The target is the flagellar assembly factor FliW from Myxococcota, possibly a single domain of it.

Target sequence: MTMPLGIPGFVQAQEFFLLDHRPGSMFRWLQCVNLPELAFVVVDPLTAIPDYPVDLVRRSVNFLDLDPDEDMIVLAICTVPPAPEPPTLNLLAPIGIGLTSRRGAQVVLHETGFGPREEFLPPRP

Starting minibinder: SFSPEEKEEFIEQFIKMLKKMAKKFLADPELFTKITTNFLKIIGVTDDPEQIRQFIEAFRKIIENAQ

The predicted pose of the binder on its target:
Amino acid sequence: MTMPLGIPGFVQAQEFFLLDHRPGSMFRWLQCVNLPELAFVVVDPLTAIPDYPVDLVRRSVNFLDLDPDEDMIVLAICTVPPAPEPPTLNLLAPIGIGLTSRRGAQVVLHETGFGPREEFLPPRP
Amino acid sequence: SFSPEEKEEFIEQFIKMLKKMAKKFLADPELFTKITTNFLKIIGVTDDPEQIRQFIEAFRKIIENAQ
Repeated sequence: MTMPLGIPGFVQAQEFFLLDHRPGSMFRWLQCVNLPELAFVVVDPLTAIPDYPVDLVRRSVNFLDLDPDEDMIVLAICTVPPAPEPPTLNLLAPIGIGLTSRRGAQVVLHETGFGPREEFLPPRP
Repeated sequence: SFSPEEKEEFIEQFIKMLKKMAKKFLADPELFTKITTNFLKIIGVTDDPEQIRQFIEAFRKIIENAQ
């Protein structure tokens, strides 16, 4: 999949591989193909915040010219620090990806009150 | 930190990616080493350089045998 604008701080990070996950697993791996040192653990933010504003993310990526009927996924970058610190999600700057076009972007959700390091407690299997 | 079960799932998915892109990684060992080293450190499998080399060699053999 392609991020035409890269991600903030890495304009050249434009080609990514998103690993599939097993049903019930919340963590996925997002690998930059052309900058191999750049990779992220990502999570569907609805897993942590059921009311996360995914419609706002859809509007924020309108510049991608996604088809009106195209499904989109939303991902938040997850940081997993050494124990005992909890994992955090970047809920301020989610990634929206059109599933048909495979175009995505990281966008900042201004004025939502979400921060870049929001703690969460992942469900245990 | 990830549980042992989560680490096993990440490793399984990472090997699937390596197999899908095997020609690229076999043709560019430096890229393969960088991606695999970064993966092992981020998910917390090991920080030991000797163990990292052993994982890299094992993964390389897996994708070679899948060709």

The structures and outcomes described here all come from computation, and none has been checked in an experiment.

## Step 1: I42→S

With I42→S in the binder's second helix, predicted binding is essentially unchanged. The edit trades a branched hydrophobic side chain for a small polar one. The model cannot place the binder reliably on the target with either residue, so there are no contacts to compare. The starting design remains the running best.

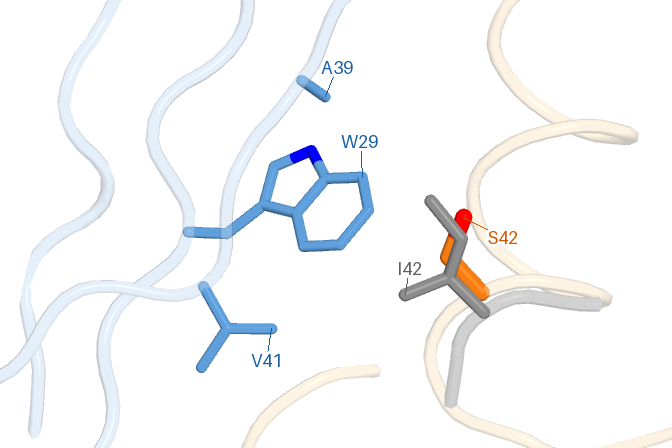
I42→S near target W29, A39 and V41, with the old side chain in gray, the new one in orange and target residues in blue. Here and below, any dashes link polar atoms that lie close in one sampled model; the text follows the consensus of the predictions, so the two can differ.

## Step 2: E6→P

E6→P, in the binder's first helix, is predicted to impair binding. Neither version docks in a well-defined way, so contacts cannot explain the drop. Proline removes a negative charge and the backbone NH, and either loss might matter here. The edit is dropped.

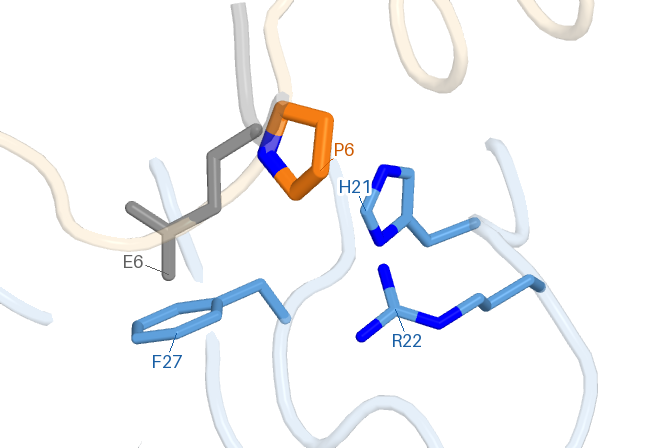
E6→P with target H21, R22 and F27.

## Step 3: I35→A

Shortening a side chain in the second helix with I35→A leaves computed binding about where it was. The new alanine rests against target P36, a plausible nonpolar partner for a methyl group. The isoleucine version has no reliable placement to compare with, and the contact brings no clear gain, so I35 stays.

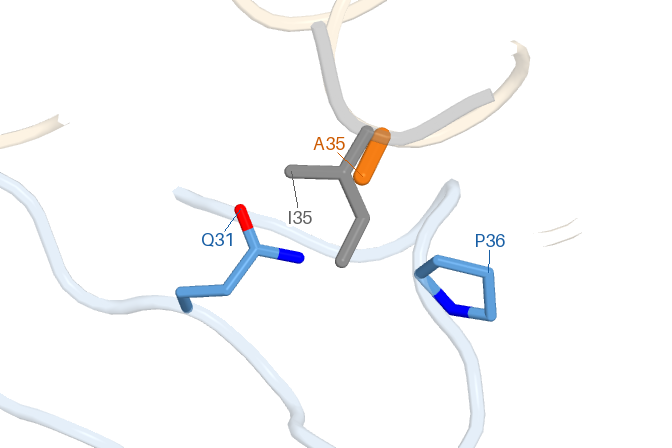
I35→A beside target Q31 and P36.

## Step 4: F10→Y/E12→D

F10→Y/E12→D ranks lower than the running best. Both edits are in the first helix: one adds a hydroxyl to an aromatic ring, and the other shortens an acidic side chain. The binder's placement remains uncertain. A hydroxyl can be costly to bury and aspartate is a poorer helix former than glutamate, but neither effect is isolated. Both edits are discarded.

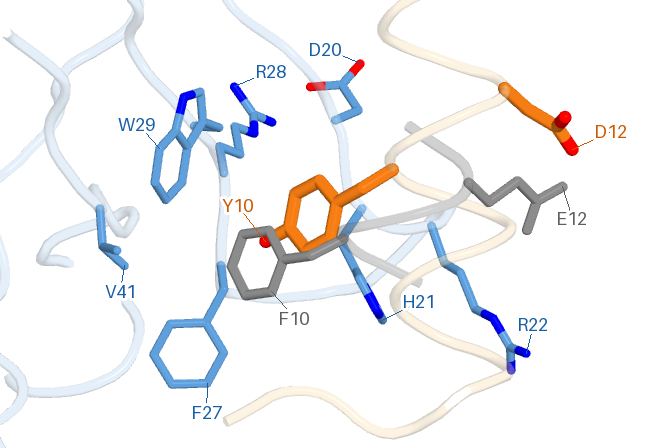
F10→Y/E12→D with target residues including R22, F27, W29 and V41.

## Step 5: F10→I/F14→R

Computed binding goes down with F10→I/F14→R. These binder positions lie a turn apart on the same face of the first helix, which loses both rings and gains a positive charge. Disrupting that hydrophobic patch may be the cost, although there is no dependable docked structure to confirm it. Both phenylalanines are retained.

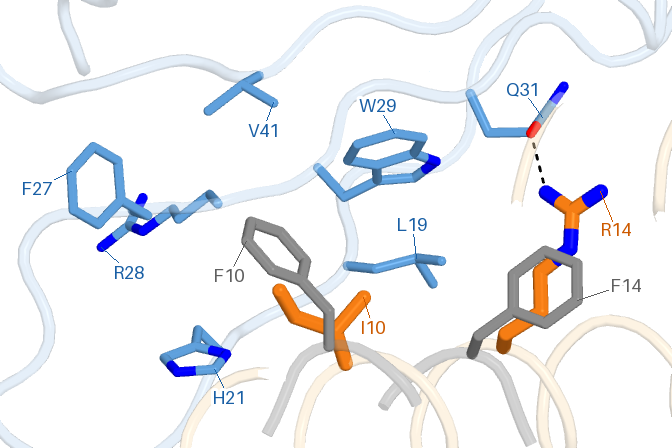
F10→I/F14→R with target residues including L19, F27, W29 and V41.

## Step 6: F2→Q/F39→Y

F2→Q/F39→Y is predicted to destabilize the complex. The binder's N-terminal loop exchanges a ring for a polar amide, while a ring in the second helix gains a hydroxyl. Both sites become more polar, but with the binder still not settling on the target, the loss cannot be traced to either. The pair is not kept.

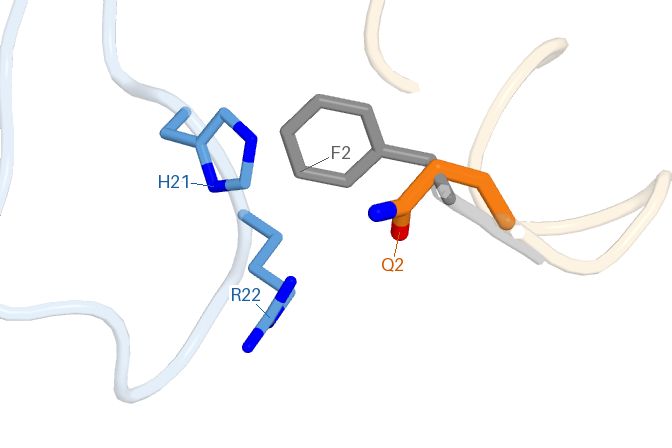
F2→Q near target H21 and R22, with the old binder laid onto the new pose.

## Step 7: S1→N/E6→S

Predicted binding is reduced by S1→N/E6→S, which alters the binder's first residue and removes a charge early in the first helix. Again there are no trustworthy contacts to read. This variant and step 2 both give up E6, a hint that the glutamate is useful, though S1→N could also contribute. The starting design is still the running best.

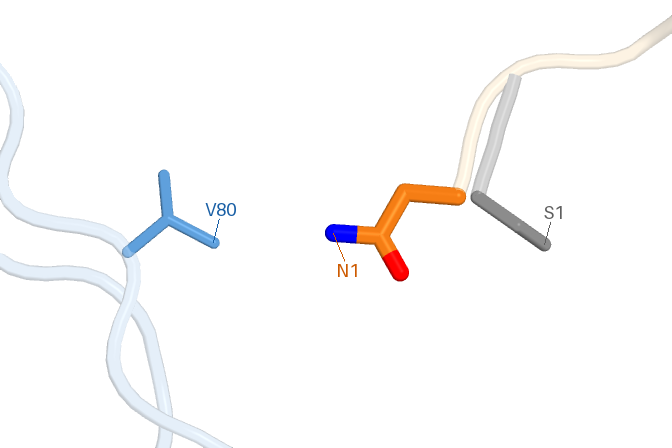
S1→N near target V80, with the old binder laid onto the new pose.

## Step 8: K20→W/N38→I

K20→W/N38→I is predicted to impair binding. Each helix exchanges a polar side chain for a hydrophobic one, yet the model finds no convincing way to dock the binder. Extra hydrophobic surface generally helps only where it meets a matching patch, and nothing shows that it does here. Neither edit is carried forward.

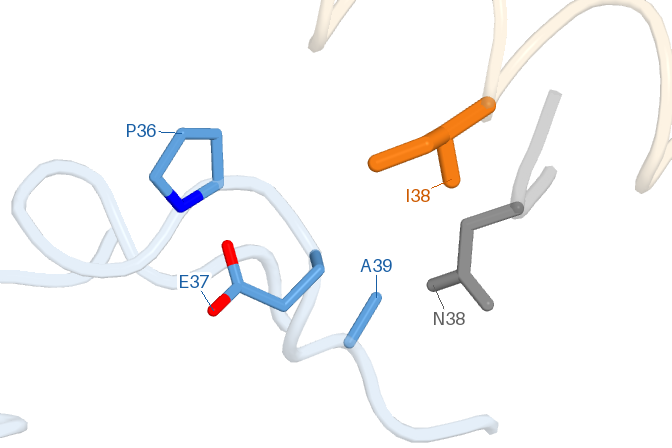
N38→I with target P36, E37 and A39.

## Step 9: M17→Q/I42→T

M17→Q/I42→T is predicted to stabilize the complex by a large margin. The binder, previously without a reliable placement, now has a defined one. In the first helix, Q17 lies against target F17 and L19, and in the second, T42 sits on target W29.

Both new side chains are more polar than the old ones but retain carbon atoms for packing, which may suit partly exposed sites on a hydrophobic surface. Serine at position 42 made no difference in step 1, so polarity there is apparently not enough. The gain could come from glutamine, from threonine's branched shape or from the combination. This design becomes the running best.

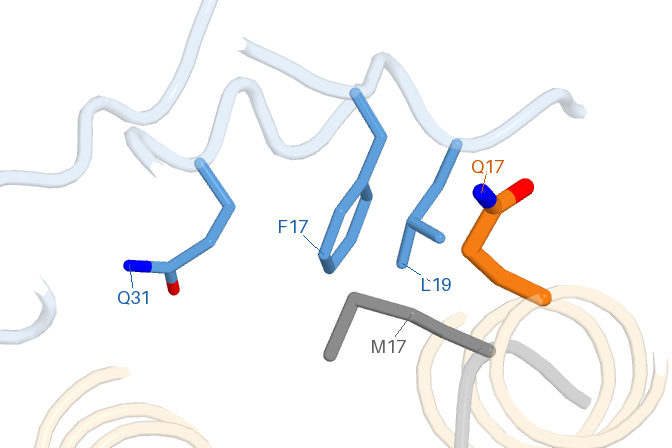
M17→Q with target F17, L19 and Q31.

## Step 10: I35→Q

Computed binding goes down sharply with I35→Q in the second helix. The isoleucine packs against target Q31 and P36. Glutamine keeps those neighbors and also reaches target F17, but binder L31 loses its contact with target V33.

A longer, polar side chain probably fits this spot poorly and disturbs the packing nearby. Alanine was tolerated in step 3, albeit in a much lower-ranked background, so the trouble may be the amide as much as the loss of isoleucine. The running best keeps I35.

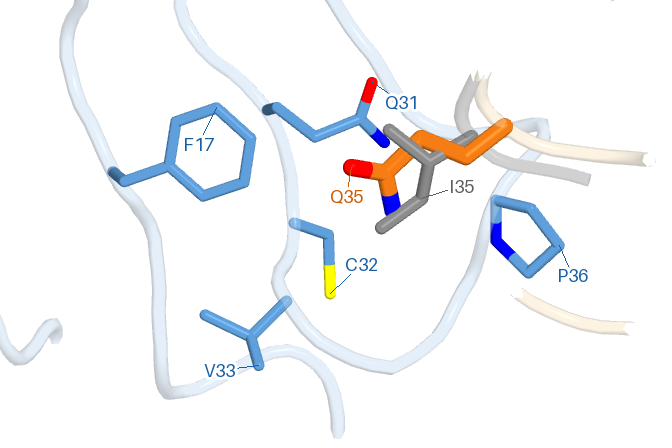
I35→Q among target F17, Q31, C32, V33 and P36.

## Step 11: F2→R/K24→Q

F2→R/K24→Q ranks far lower than the running best. Before the edits, F2 in the binder's N-terminal loop nestles against target F27, V41 and V80, and K24 in the first helix leans on target V33. Afterward, the binder no longer has a well-defined position. A charged arginine is a poor match for the hydrophobic patch around F2, making it the likelier cause, but K24→Q is not tested alone. Both edits are dropped.

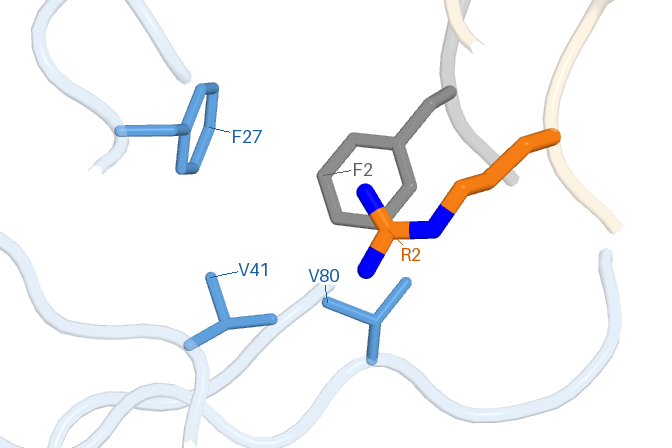
F2→R with target F27, V41 and V80.

## Step 12: P4→E/E5→P

Predicted binding is improved by P4→E/E5→P, which moves the proline one place along at the start of the first helix. Position 4 makes no lasting contact with the target as either residue. Position 5 goes from no lasting contact to a light touch on target P125.

That seems too little to explain the gain by itself. Proline is often well accommodated in a helix's first turn, and its new position may help orient the neighboring loop that carries F2. Both edits join the running best.

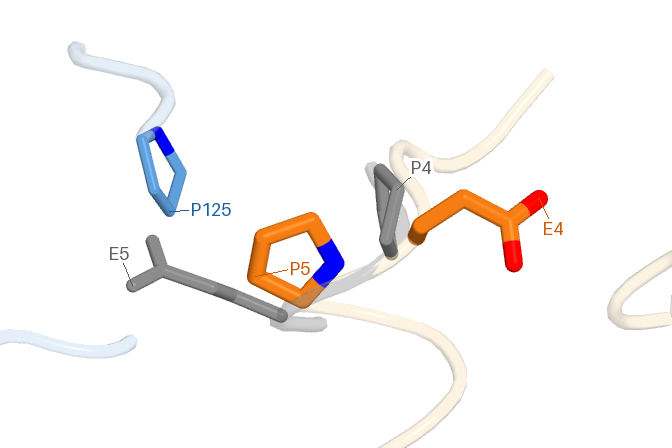
P4→E/E5→P near target P125.

## Step 13: K34→Q

K34→Q, in the second helix, ranks about level with the running best. The lysine packs on target P36 and forms a salt bridge with target E37. Glutamine preserves the packing but loses the bridge, while binder K20 gains one with target D20. The two changes may offset each other, or these charge pairs may simply contribute little. K34 is retained.

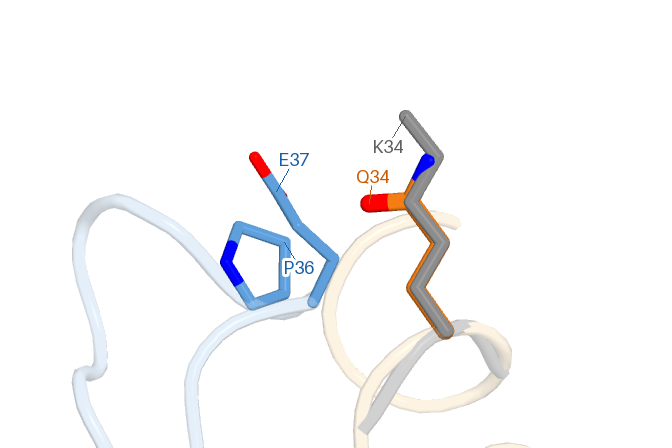
K34→Q beside target P36 and E37.

## Step 14: E9→D

E9→D, in the first helix, is predicted to improve binding. The glutamate packs against target H21 and R22 and hydrogen-bonds to target S25 and the backbone of R22. Aspartate keeps all of this and adds a salt bridge with R22, while binder Q13 comes into contact with target H21.

The charge is the same, so reach is the likely difference: the shorter side chain seems to place its carboxylate better against this target loop. The running best now carries D9.

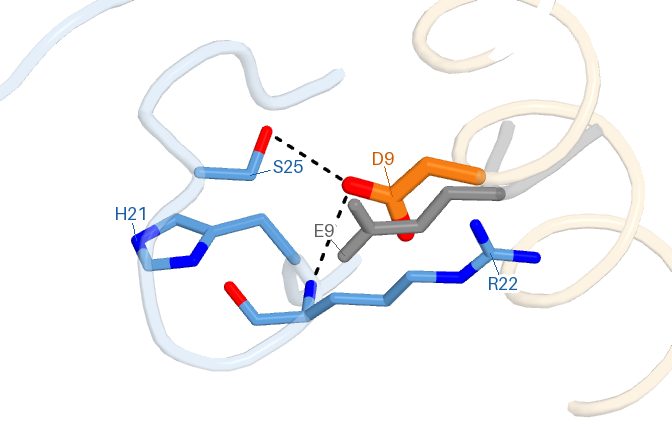
E9→D with target H21, R22 and S25.

## Step 15: F2→L/D9→E

F2→L/D9→E is predicted to destabilize the complex severely. The binder loses its defined placement, and with it the evidence for packing on target F27, V41 and V80 and for the polar network around target R22.

D9→E only restores the glutamate of the step 12 design, which docked well. The variant differs from that design by F2→L alone, so the loss of docking points to position 2. Leucine is hydrophobic but apparently cannot replace the broad, flat ring. Neither edit is kept.

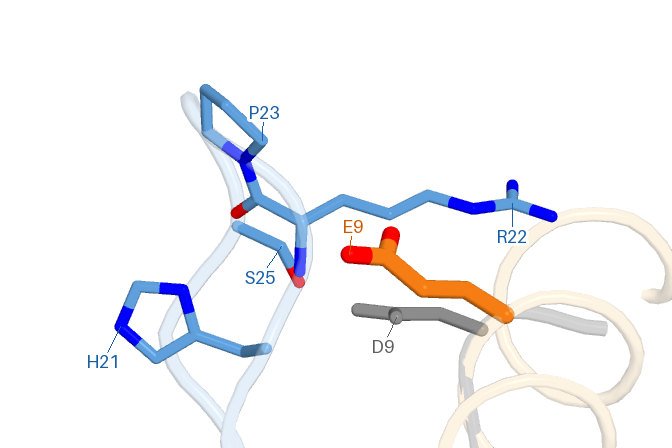
D9→E with target H21, R22, P23 and S25, with the variant laid onto the earlier design's pose.

## Step 16: E8→I/K24→R

With E8→I/K24→R, both in the first helix, computed binding goes down. E8 only grazes target R22, and isoleucine makes no persistent contact. R24 gives up the lysine's packing on target V33 for a salt bridge with target E15, while binder M21 gains contact with V33.

The contacts do not clearly explain the drop. Losing a negative charge near target R22 or shifting the packing around V33 could each be responsible. The edits are discarded.

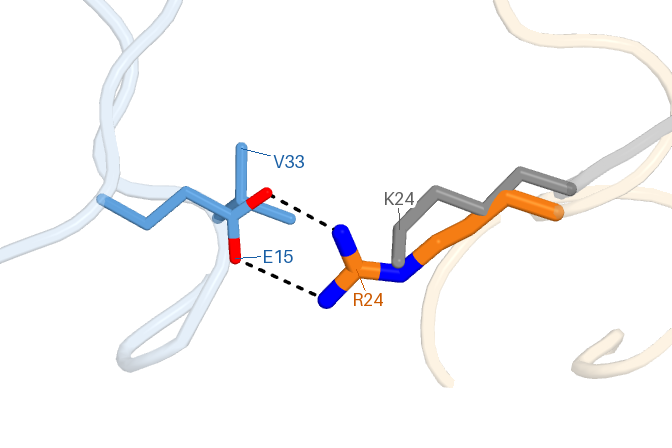
K24→R with target E15 and V33.

## The best design

The best design overall is the one from step 14, carrying P4→E/E5→P/E9→D/M17→Q/I42→T. It ranks far higher than the start, and its interface is predicted with confidence.

Final sequence: SFSEPEKEDFIEQFIKQLKKMAKKFLADPELFTKITTNFLKTIGVTDDPEQIRQFIEAFRKIIENAQ

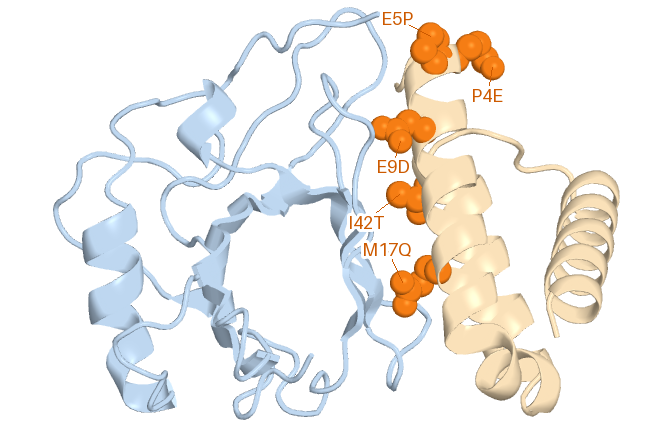
The whole final complex, with the target in pale blue, the binder in pale orange and side chains that differ from the start as orange spheres.

## What FliW wants from a binder

The predictions favor a phenylalanine at binder position 2, set against target F27, V41 and V80. Hydrophobic packing continues with binder F10 on target F27, R28, W29 and V41, binder F14 on target L19, and binder F39 and I43 on target W29. Binder L31 and I35 cover the area around target P36. Alongside these, the model prefers the more polar pair Q17 and T42, whose separate contributions are unknown.

Acidic residues suit the target's arginines. A short aspartate at binder position 9 engages target R22 and S25, binder E12 also pairs with R22, and binder E6 pairs with target R124. At the start of the first helix, E4 with P5 is favored over the reverse order.

The predictions argue against leucine at binder position 2, glutamine at 35 and proline at 6. Variants that put polar residues at position 2 or replace F10 also rank lower, though always with a second edit present. An added contact or salt bridge is no guarantee of better predicted binding, especially when existing packing is lost in exchange.